# A nanobody on the helical face of an actinomycete deaminase

The nanobody covers a largely helical patch on its target, a deaminase from Actinomycetota. Small, nonpolar side chains, many of them alanine, fill the middle of the patch, while acidic residues and arginines lie around it and in the adjoining loops.

Target sequence: MTDTPKPVGPYTPIMRVGDFLLTSGQVGIAEGALVEGGLEGQLTQALANLRSVLGSEGASLDDVVKTTVFLVDMDDYAAMNAIYCEAFGDHRPARSAVAVAALPLGARVEIEAIAHTG

Starting nanobody: EVQLVESGGGLVKPGGSLRLSCAASGFTVSDNDLAWFRQAPGKEREFVSAILPDGYTGYVDSVKGRFTISRDNAKNSLYLQMNSLRAEDTAVYYCAADVWDPEEGGSRFYWGQGTLVTVSS

This is the structural model for those sequences.
Amino acid sequence: MTDTPKPVGPYTPIMRVGDFLLTSGQVGIAEGALVEGGLEGQLTQALANLRSVLGSEGASLDDVVKTTVFLVDMDDYAAMNAIYCEAFGDHRPARSAVAVAALPLGARVEIEAIAHTG
Amino acid sequence: EVQLVESGGGLVKPGGSLRLSCAASGFTVSDNDLAWFRQAPGKEREFVSAILPDGYTGYVDSVKGRFTISRDNAKNSLYLQMNSLRAEDTAVYYCAADVWDPEEGGSRFYWGQGTLVTVSS
């Protein structure tokens, strides 16, 4: 992938609206399949995918102002928190974290973001 | 000043045990998210375990049932009890904390210097 990642379904990976960028939800997919390594592997990859999608519009995680994290099991919350904080460093977007019944492809975690480029 | 100092690493045979310690200063361990990460030679640093202020814990799948995270509020310290060690657990282990600083308007993620664990025959 040298540009915008190919969408897995009938949606746009990222939309620009004025100074805002809205991403689709990212799961831990690489080369068409969920990566191994459970929650850690999947979230690490989902964050890499999020960086790639933001990068296609010239943005980075530092531009993110809101995230929503979807988990299938809140027992993963502490692990998600630590991996998330490592990725965002000192940057702290507003965040919702919620449990859901299921995620696409049987993923354990999905993350979406809103960024502001102004 | 926030500081995290790990200790307890060393050489151990497969199946053995080690207990890592992380002495914290500049903040209260019970009020902040704490974690262990590790970095094997030639690999990226990876999550191992975390403990939250309310006592919830999390573990990477590969260590569940073998490693136990805990803290001692009186000693302001974080621990990782590692049992049934395997060669793939060989890594530098880092203590980390997400410390809330209201004067900075947010939190910062702090790292210790690391302690080496080698699991080898």

All structures and binding outcomes here are computational estimates, and none has been measured. Residues are numbered sequentially along each chain, without an antibody numbering scheme. Each mutant is made from, and compared with, the best design so far, called the reference.

1. Three mutations come together: aspartate 33 to glutamine in CDR1, alanine 50 to leucine in CDR2 and phenylalanine 109 to histidine in CDR3. In the starting design, Asp33 hydrogen-bonds to target Asn81, Ala50 rests on target Ala78, and Phe109 covers target Cys85 and Glu86. The combination is predicted to weaken binding and is set aside. No reliable pose emerges, and the loss cannot be assigned to any one change.

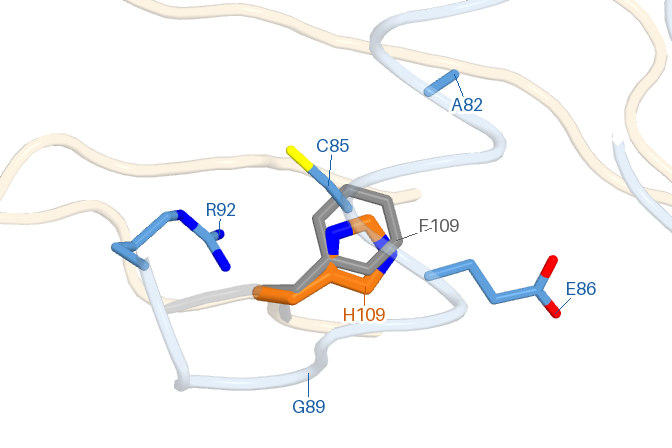
Phenylalanine 109 to histidine, overlaid on the reference pose near target Cys85 and Glu86, with the old side chain gray, the new one orange and target residues blue. Throughout, dashed lines are the polar contacts of just the one model drawn; some don't hold up in repeat predictions, and the text doesn't count them.

2. Phenylalanine 109 to histidine is made alone, replacing the ring that lies against target Cys85 and Glu86. Predicted binding weakens, so the starting design remains the reference. The mutant cannot be placed with confidence, but a smaller, more polar ring plausibly covers this surface less well.

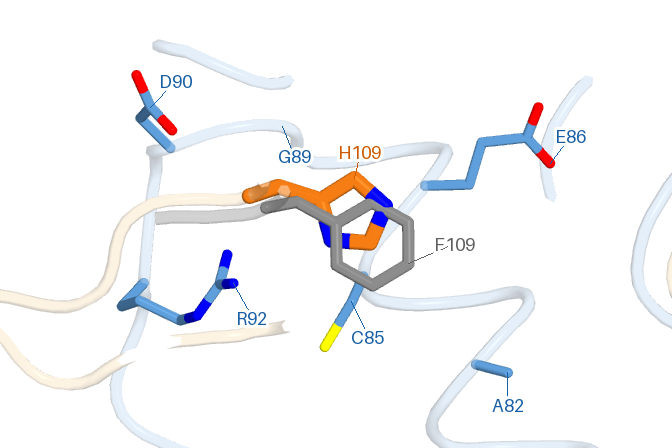
Phenylalanine 109 to histidine beside target Cys85, Glu86 and Asp90.

3. Phenylalanine 109 to tyrosine adds a hydroxyl to the same ring over target Cys85 and Glu86. This is predicted to strengthen binding, and the mutant becomes the reference. Tyr109 stays against Cys85, and its backbone hydrogen-bonds to target Asp90. It may preserve the aromatic packing while seating the loop more favorably.

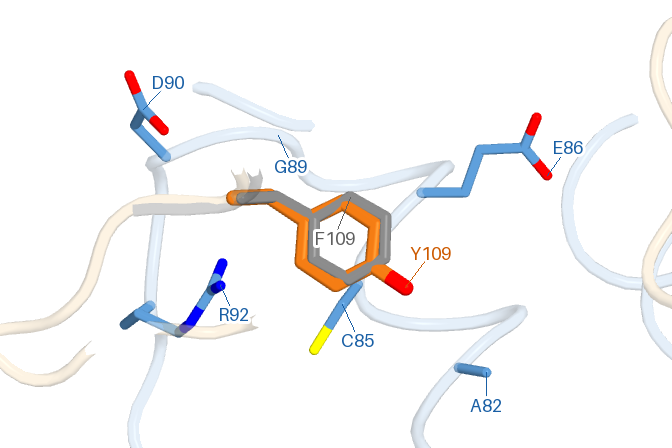
Phenylalanine 109 to tyrosine among target Cys85, Glu86 and Asp90.

4. Leucine 52 to phenylalanine changes a CDR2 residue that sits against target Tyr77 and Ala78. A large loss of binding is predicted, and leucine stays. The modelled complex is uncertain, although a rigid ring may be too bulky to lie so near the helix.

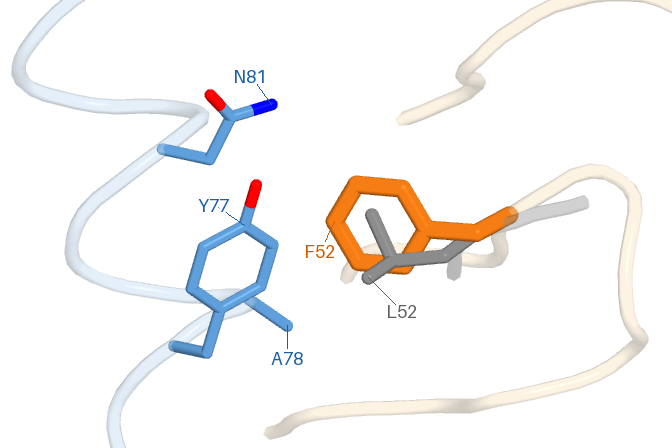
Leucine 52 to phenylalanine near target Tyr77, Ala78 and Asn81.

5. Glycine 106 to arginine puts a long, positive side chain at a CDR3 position with no lasting target contact. Binding is predicted to strengthen, and Arg106 joins Tyr109 in the reference. The arginine hydrogen-bonds to the backbone of target Asp90, probably giving CDR3 another hold on that loop.

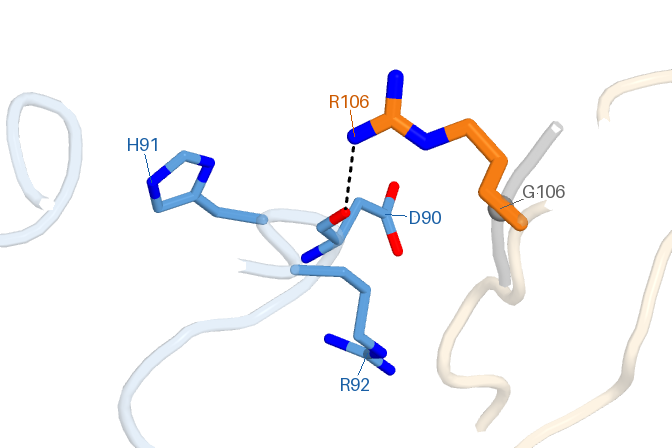
Glycine 106 to arginine beside target Asp90, His91 and Arg92.

6. Tyrosine 109 to tryptophan enlarges the residue that touches target Cys85 and bonds through its backbone to target Asp90. Predicted binding is essentially unchanged, so tyrosine is retained. Trp109 keeps both contacts and also reaches target Ala82 and Glu86, but binder Arg45 loses its salt bridge to Glu86. The gain and the loss may cancel.

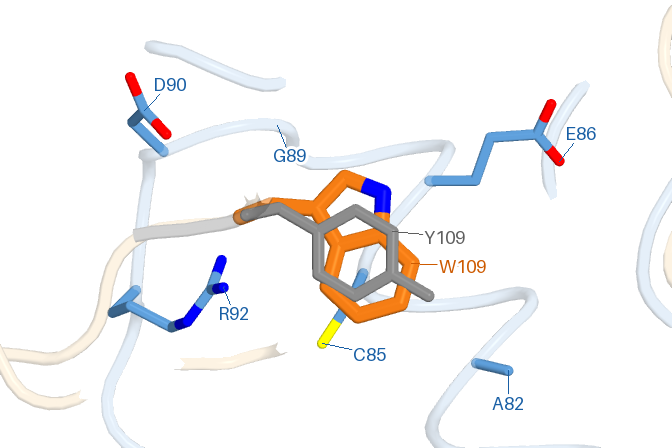
Tyrosine 109 to tryptophan with target Ala82, Cys85, Glu86 and Asp90.

7. This mutant combines aspartate 33 to serine, tyrosine 56 to aspartate in CDR2 and arginine 108 to lysine in CDR3. Beforehand, Asp33 bonds to target Asn81, Tyr56 grazes target Ala78, and binder Arg108 lies against target Asp90 in a salt bridge. The set is predicted to strengthen binding, and all three mutations are carried forward. Ser33 has no stable partner, Asp56 still only brushes Ala78, and Lys108 touches Asp90 without the salt bridge. Binder Arg106 also loses its hydrogen bond, so the contacts do not explain the gain.

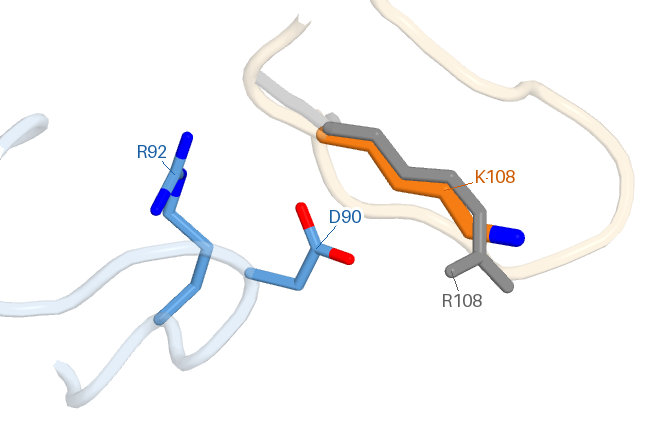
Arginine 108 to lysine in the binder, near target Asp90 and Arg92.

8. Glycine 58 to phenylalanine places a ring where CDR2 just skims target Ala78. The mutation is predicted to weaken binding greatly and is dropped. No dependable pose is found; glycine probably allows a close approach that leaves no room for a ring.

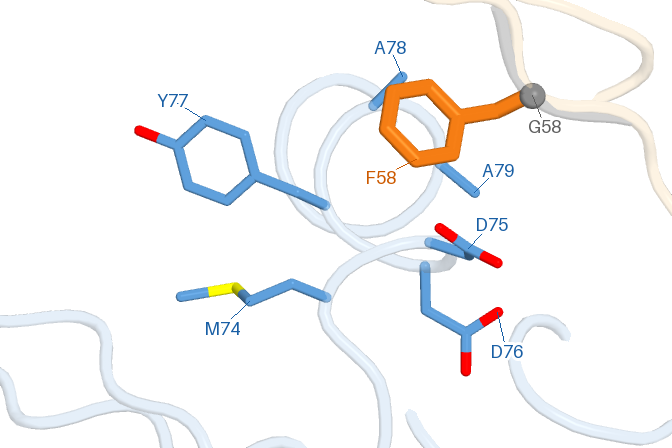
Glycine 58 to phenylalanine, overlaid on the reference pose beside target Met74 through Ala79.

9. Tyrosine 109 to histidine alters a residue that, in the present reference, covers target Cys85 and Glu86 and makes its backbone bond to target Asp90. Computed binding falls sharply, and the reference stands. His109 keeps these contacts and adds target Gly89, while binder Ser107 loses its hydrogen bond to target Arg92. As in mutant 2, the small polar ring seems a poor substitute, even when it touches the same residues.

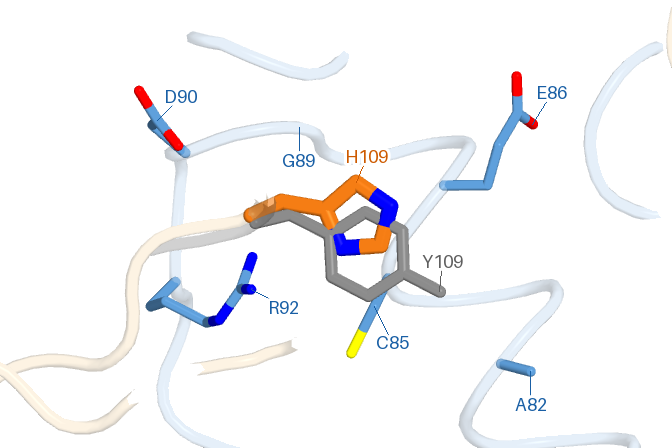
Tyrosine 109 to histidine with target Cys85, Glu86, Gly89 and Arg92.

10. Leucine 34 to methionine in CDR1 accompanies leucine 52 to phenylalanine and, in CDR3, aspartate 98 to phenylalanine. Leu34 has no regular contact with the target, Leu52 meets target Tyr77 and Ala78, and Asp98 forms a salt bridge with target Arg92. Much weaker binding is predicted, and none of the changes is kept. The pose is unresolved. Phe52, damaging alone in mutant 4, could be enough to account for the result, though removing the charge at position 98 may contribute.

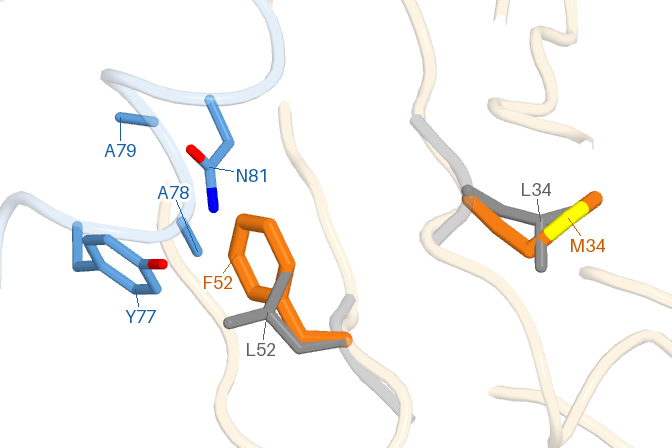
Leucine 52 to phenylalanine and leucine 34 to methionine, overlaid on the reference pose near target Tyr77, Ala78 and Asn81.

11. Tyrosine 109 to isoleucine exchanges the ring over target Cys85 and Glu86 for a branched aliphatic group. This is predicted to weaken binding, so tyrosine remains. Ile109 touches target Cys85 and Gly89 and keeps the backbone bond to Asp90, and binder Arg106 regains its hydrogen bond. Contact with Glu86 is gone, however, suggesting that nonpolar character cannot fully replace the breadth of a ring.

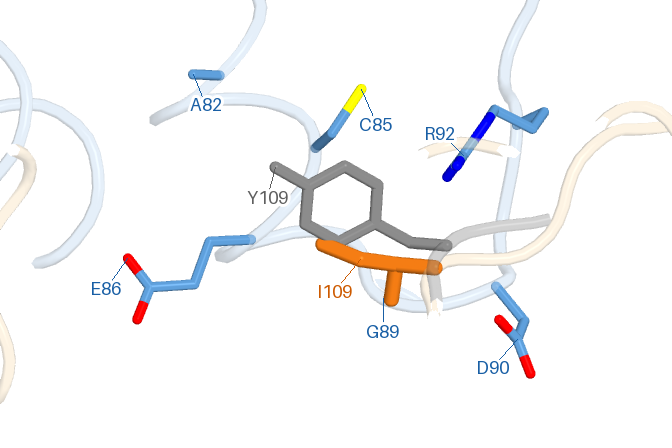
Tyrosine 109 to isoleucine near target Cys85, Glu86, Gly89 and Asp90.

12. Tyrosine 109 to threonine puts a short, polar side chain in the same place over target Cys85 and Glu86. The expected binding is far weaker, and the mutant is discarded. Thr109 hydrogen-bonds to target Arg92 but gives up both the packing and the backbone bond to target Asp90. The new polar contact apparently does little to compensate.

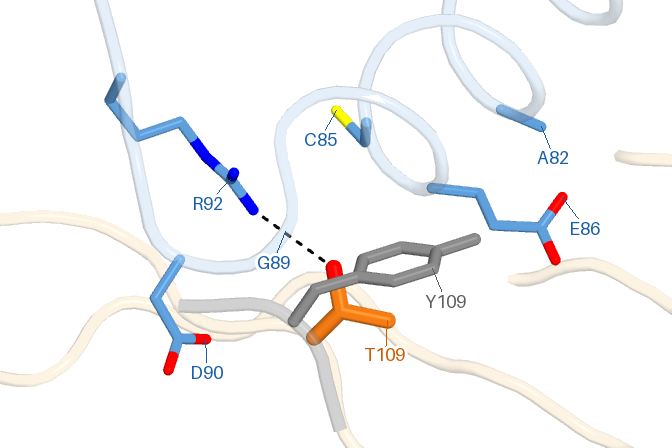
Tyrosine 109 to threonine with target Cys85, Glu86, Asp90 and Arg92.

13. Serine 33 to aspartate returns the starting residue to a position where serine makes no persistent contact. The change is predicted to strengthen binding and enters the reference. Asp33 again hydrogen-bonds to target Asn81, whose amide is presumably easier for a carboxylate to reach than for a short hydroxyl. The gain in mutant 7 therefore probably comes from Asp56, Lys108 or both.

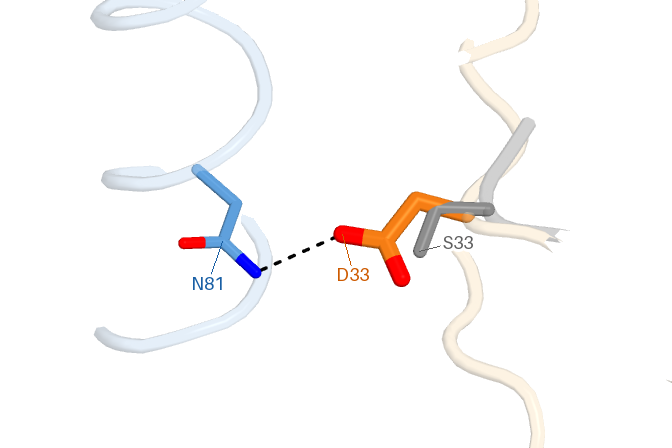
Serine 33 to aspartate beside target Asn81.

14. Aspartate 98 to leucine removes the charge from a residue that touches target Cys85 and pairs with target Arg92. Binding is predicted to weaken greatly, and aspartate is kept. Leu98 still meets Cys85, but the salt bridge disappears. Binder Ser107 now bonds to Arg92 through its backbone instead of its side chain, and Tyr109 loses its bond to target Asp90. Since the two side chains are similar in shape, the carboxylate is likely what matters, perhaps also by organizing its neighbors.

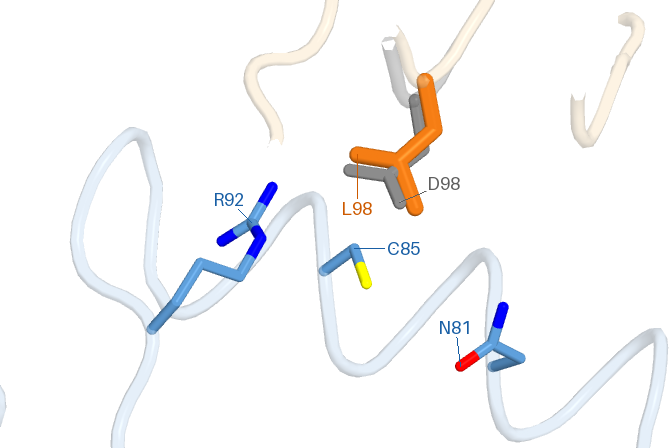
Aspartate 98 to leucine among target Asn81, Cys85 and Arg92.

15. Aspartate 33 to threonine replaces the partner of target Asn81 with a neutral, branched residue. The prediction is a steep loss of binding, leaving the reference unchanged. No trustworthy pose is obtained, but threonine, like serine, may be unable to reproduce the carboxylate's hydrogen bond.

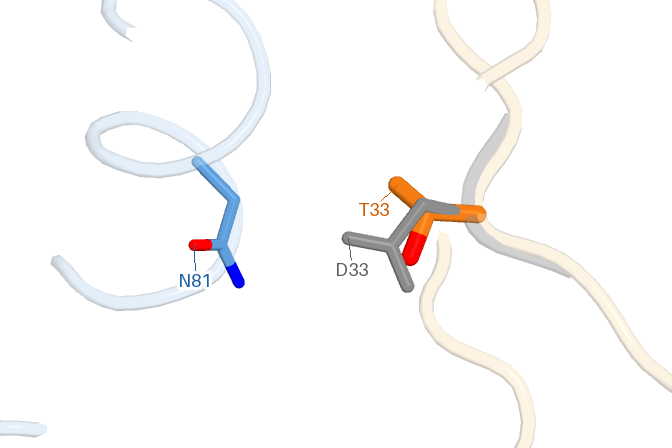
Aspartate 33 to threonine beside target Asn81.

16. Tyrosine 109 to glutamate brings a negative charge to the position that covers target Cys85 and Glu86 and bonds to target Asp90. It is predicted to weaken binding severely and is not adopted. Glu109 retains Cys85 and the backbone bond to Asp90, and hydrogen-bonds to the backbone of Glu86. Meanwhile, binder Asp98 loses touch with Cys85, and Lys108 with Asp90. A carboxylate so close to two acidic target residues is probably repelled.

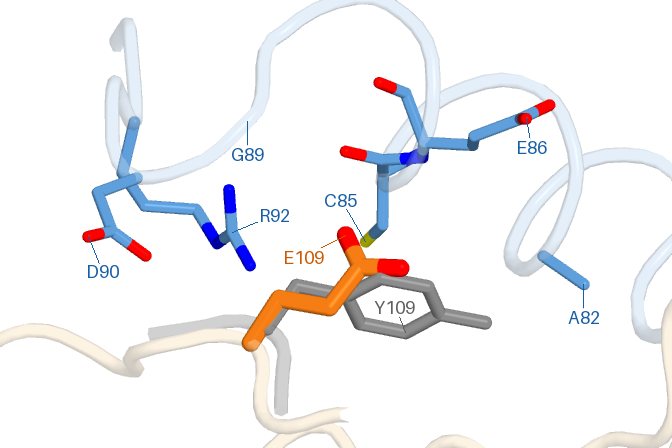
Tyrosine 109 to glutamate near target Cys85, Glu86 and Asp90.

The best design of the series is mutant 13, which is predicted to bind far more strongly than the start and has a confidently modelled interface. It carries tyrosine 56 to aspartate, glycine 106 to arginine, arginine 108 to lysine and phenylalanine 109 to tyrosine. In this complex, Arg106 bonds to the backbone of target Asp90 and lies against target Arg92.

Final nanobody: EVQLVESGGGLVKPGGSLRLSCAASGFTVSDNDLAWFRQAPGKEREFVSAILPDGDTGYVDSVKGRFTISRDNAKNSLYLQMNSLRAEDTAVYYCAADVWDPEEGRSKYYWGQGTLVTVSS

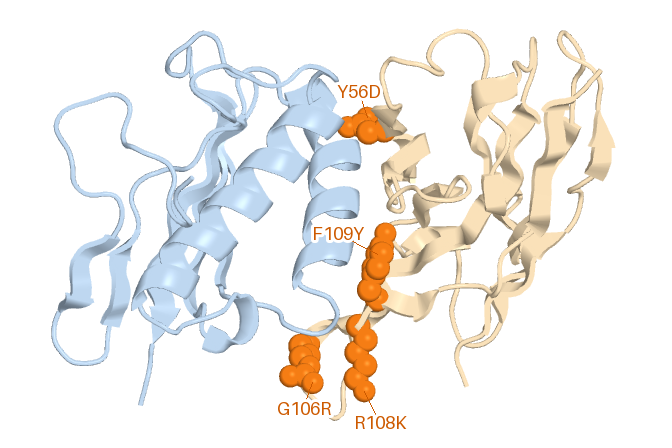
The whole final complex, with the target pale blue, the binder pale orange and the side chains that differ from the start as orange spheres.

The predictions favor a binder that fits closely over the target's helix and holds the adjoining loop with polar contacts. Binder Phe37, Phe47 and Trp111 cover the helix, while Arg45 and Asp61 pair with target Glu86 and Arg108, respectively; these framework roles rest on the modelled structure alone. Among the varied positions, the preferences are aspartate at 33 for target Asn81, aspartate at 98 for target Arg92, arginine at 106 for the backbone of target Asp90, and a large aromatic residue, tyrosine or tryptophan, at 109 over target Cys85. Binder Asp56 and Lys108 are supported only as a pair. The predictions argue against bulky rings at 52 and 58 near target Ala78, against losing the carboxylate at 33 or 98, and against small, strongly polar or acidic side chains at 109.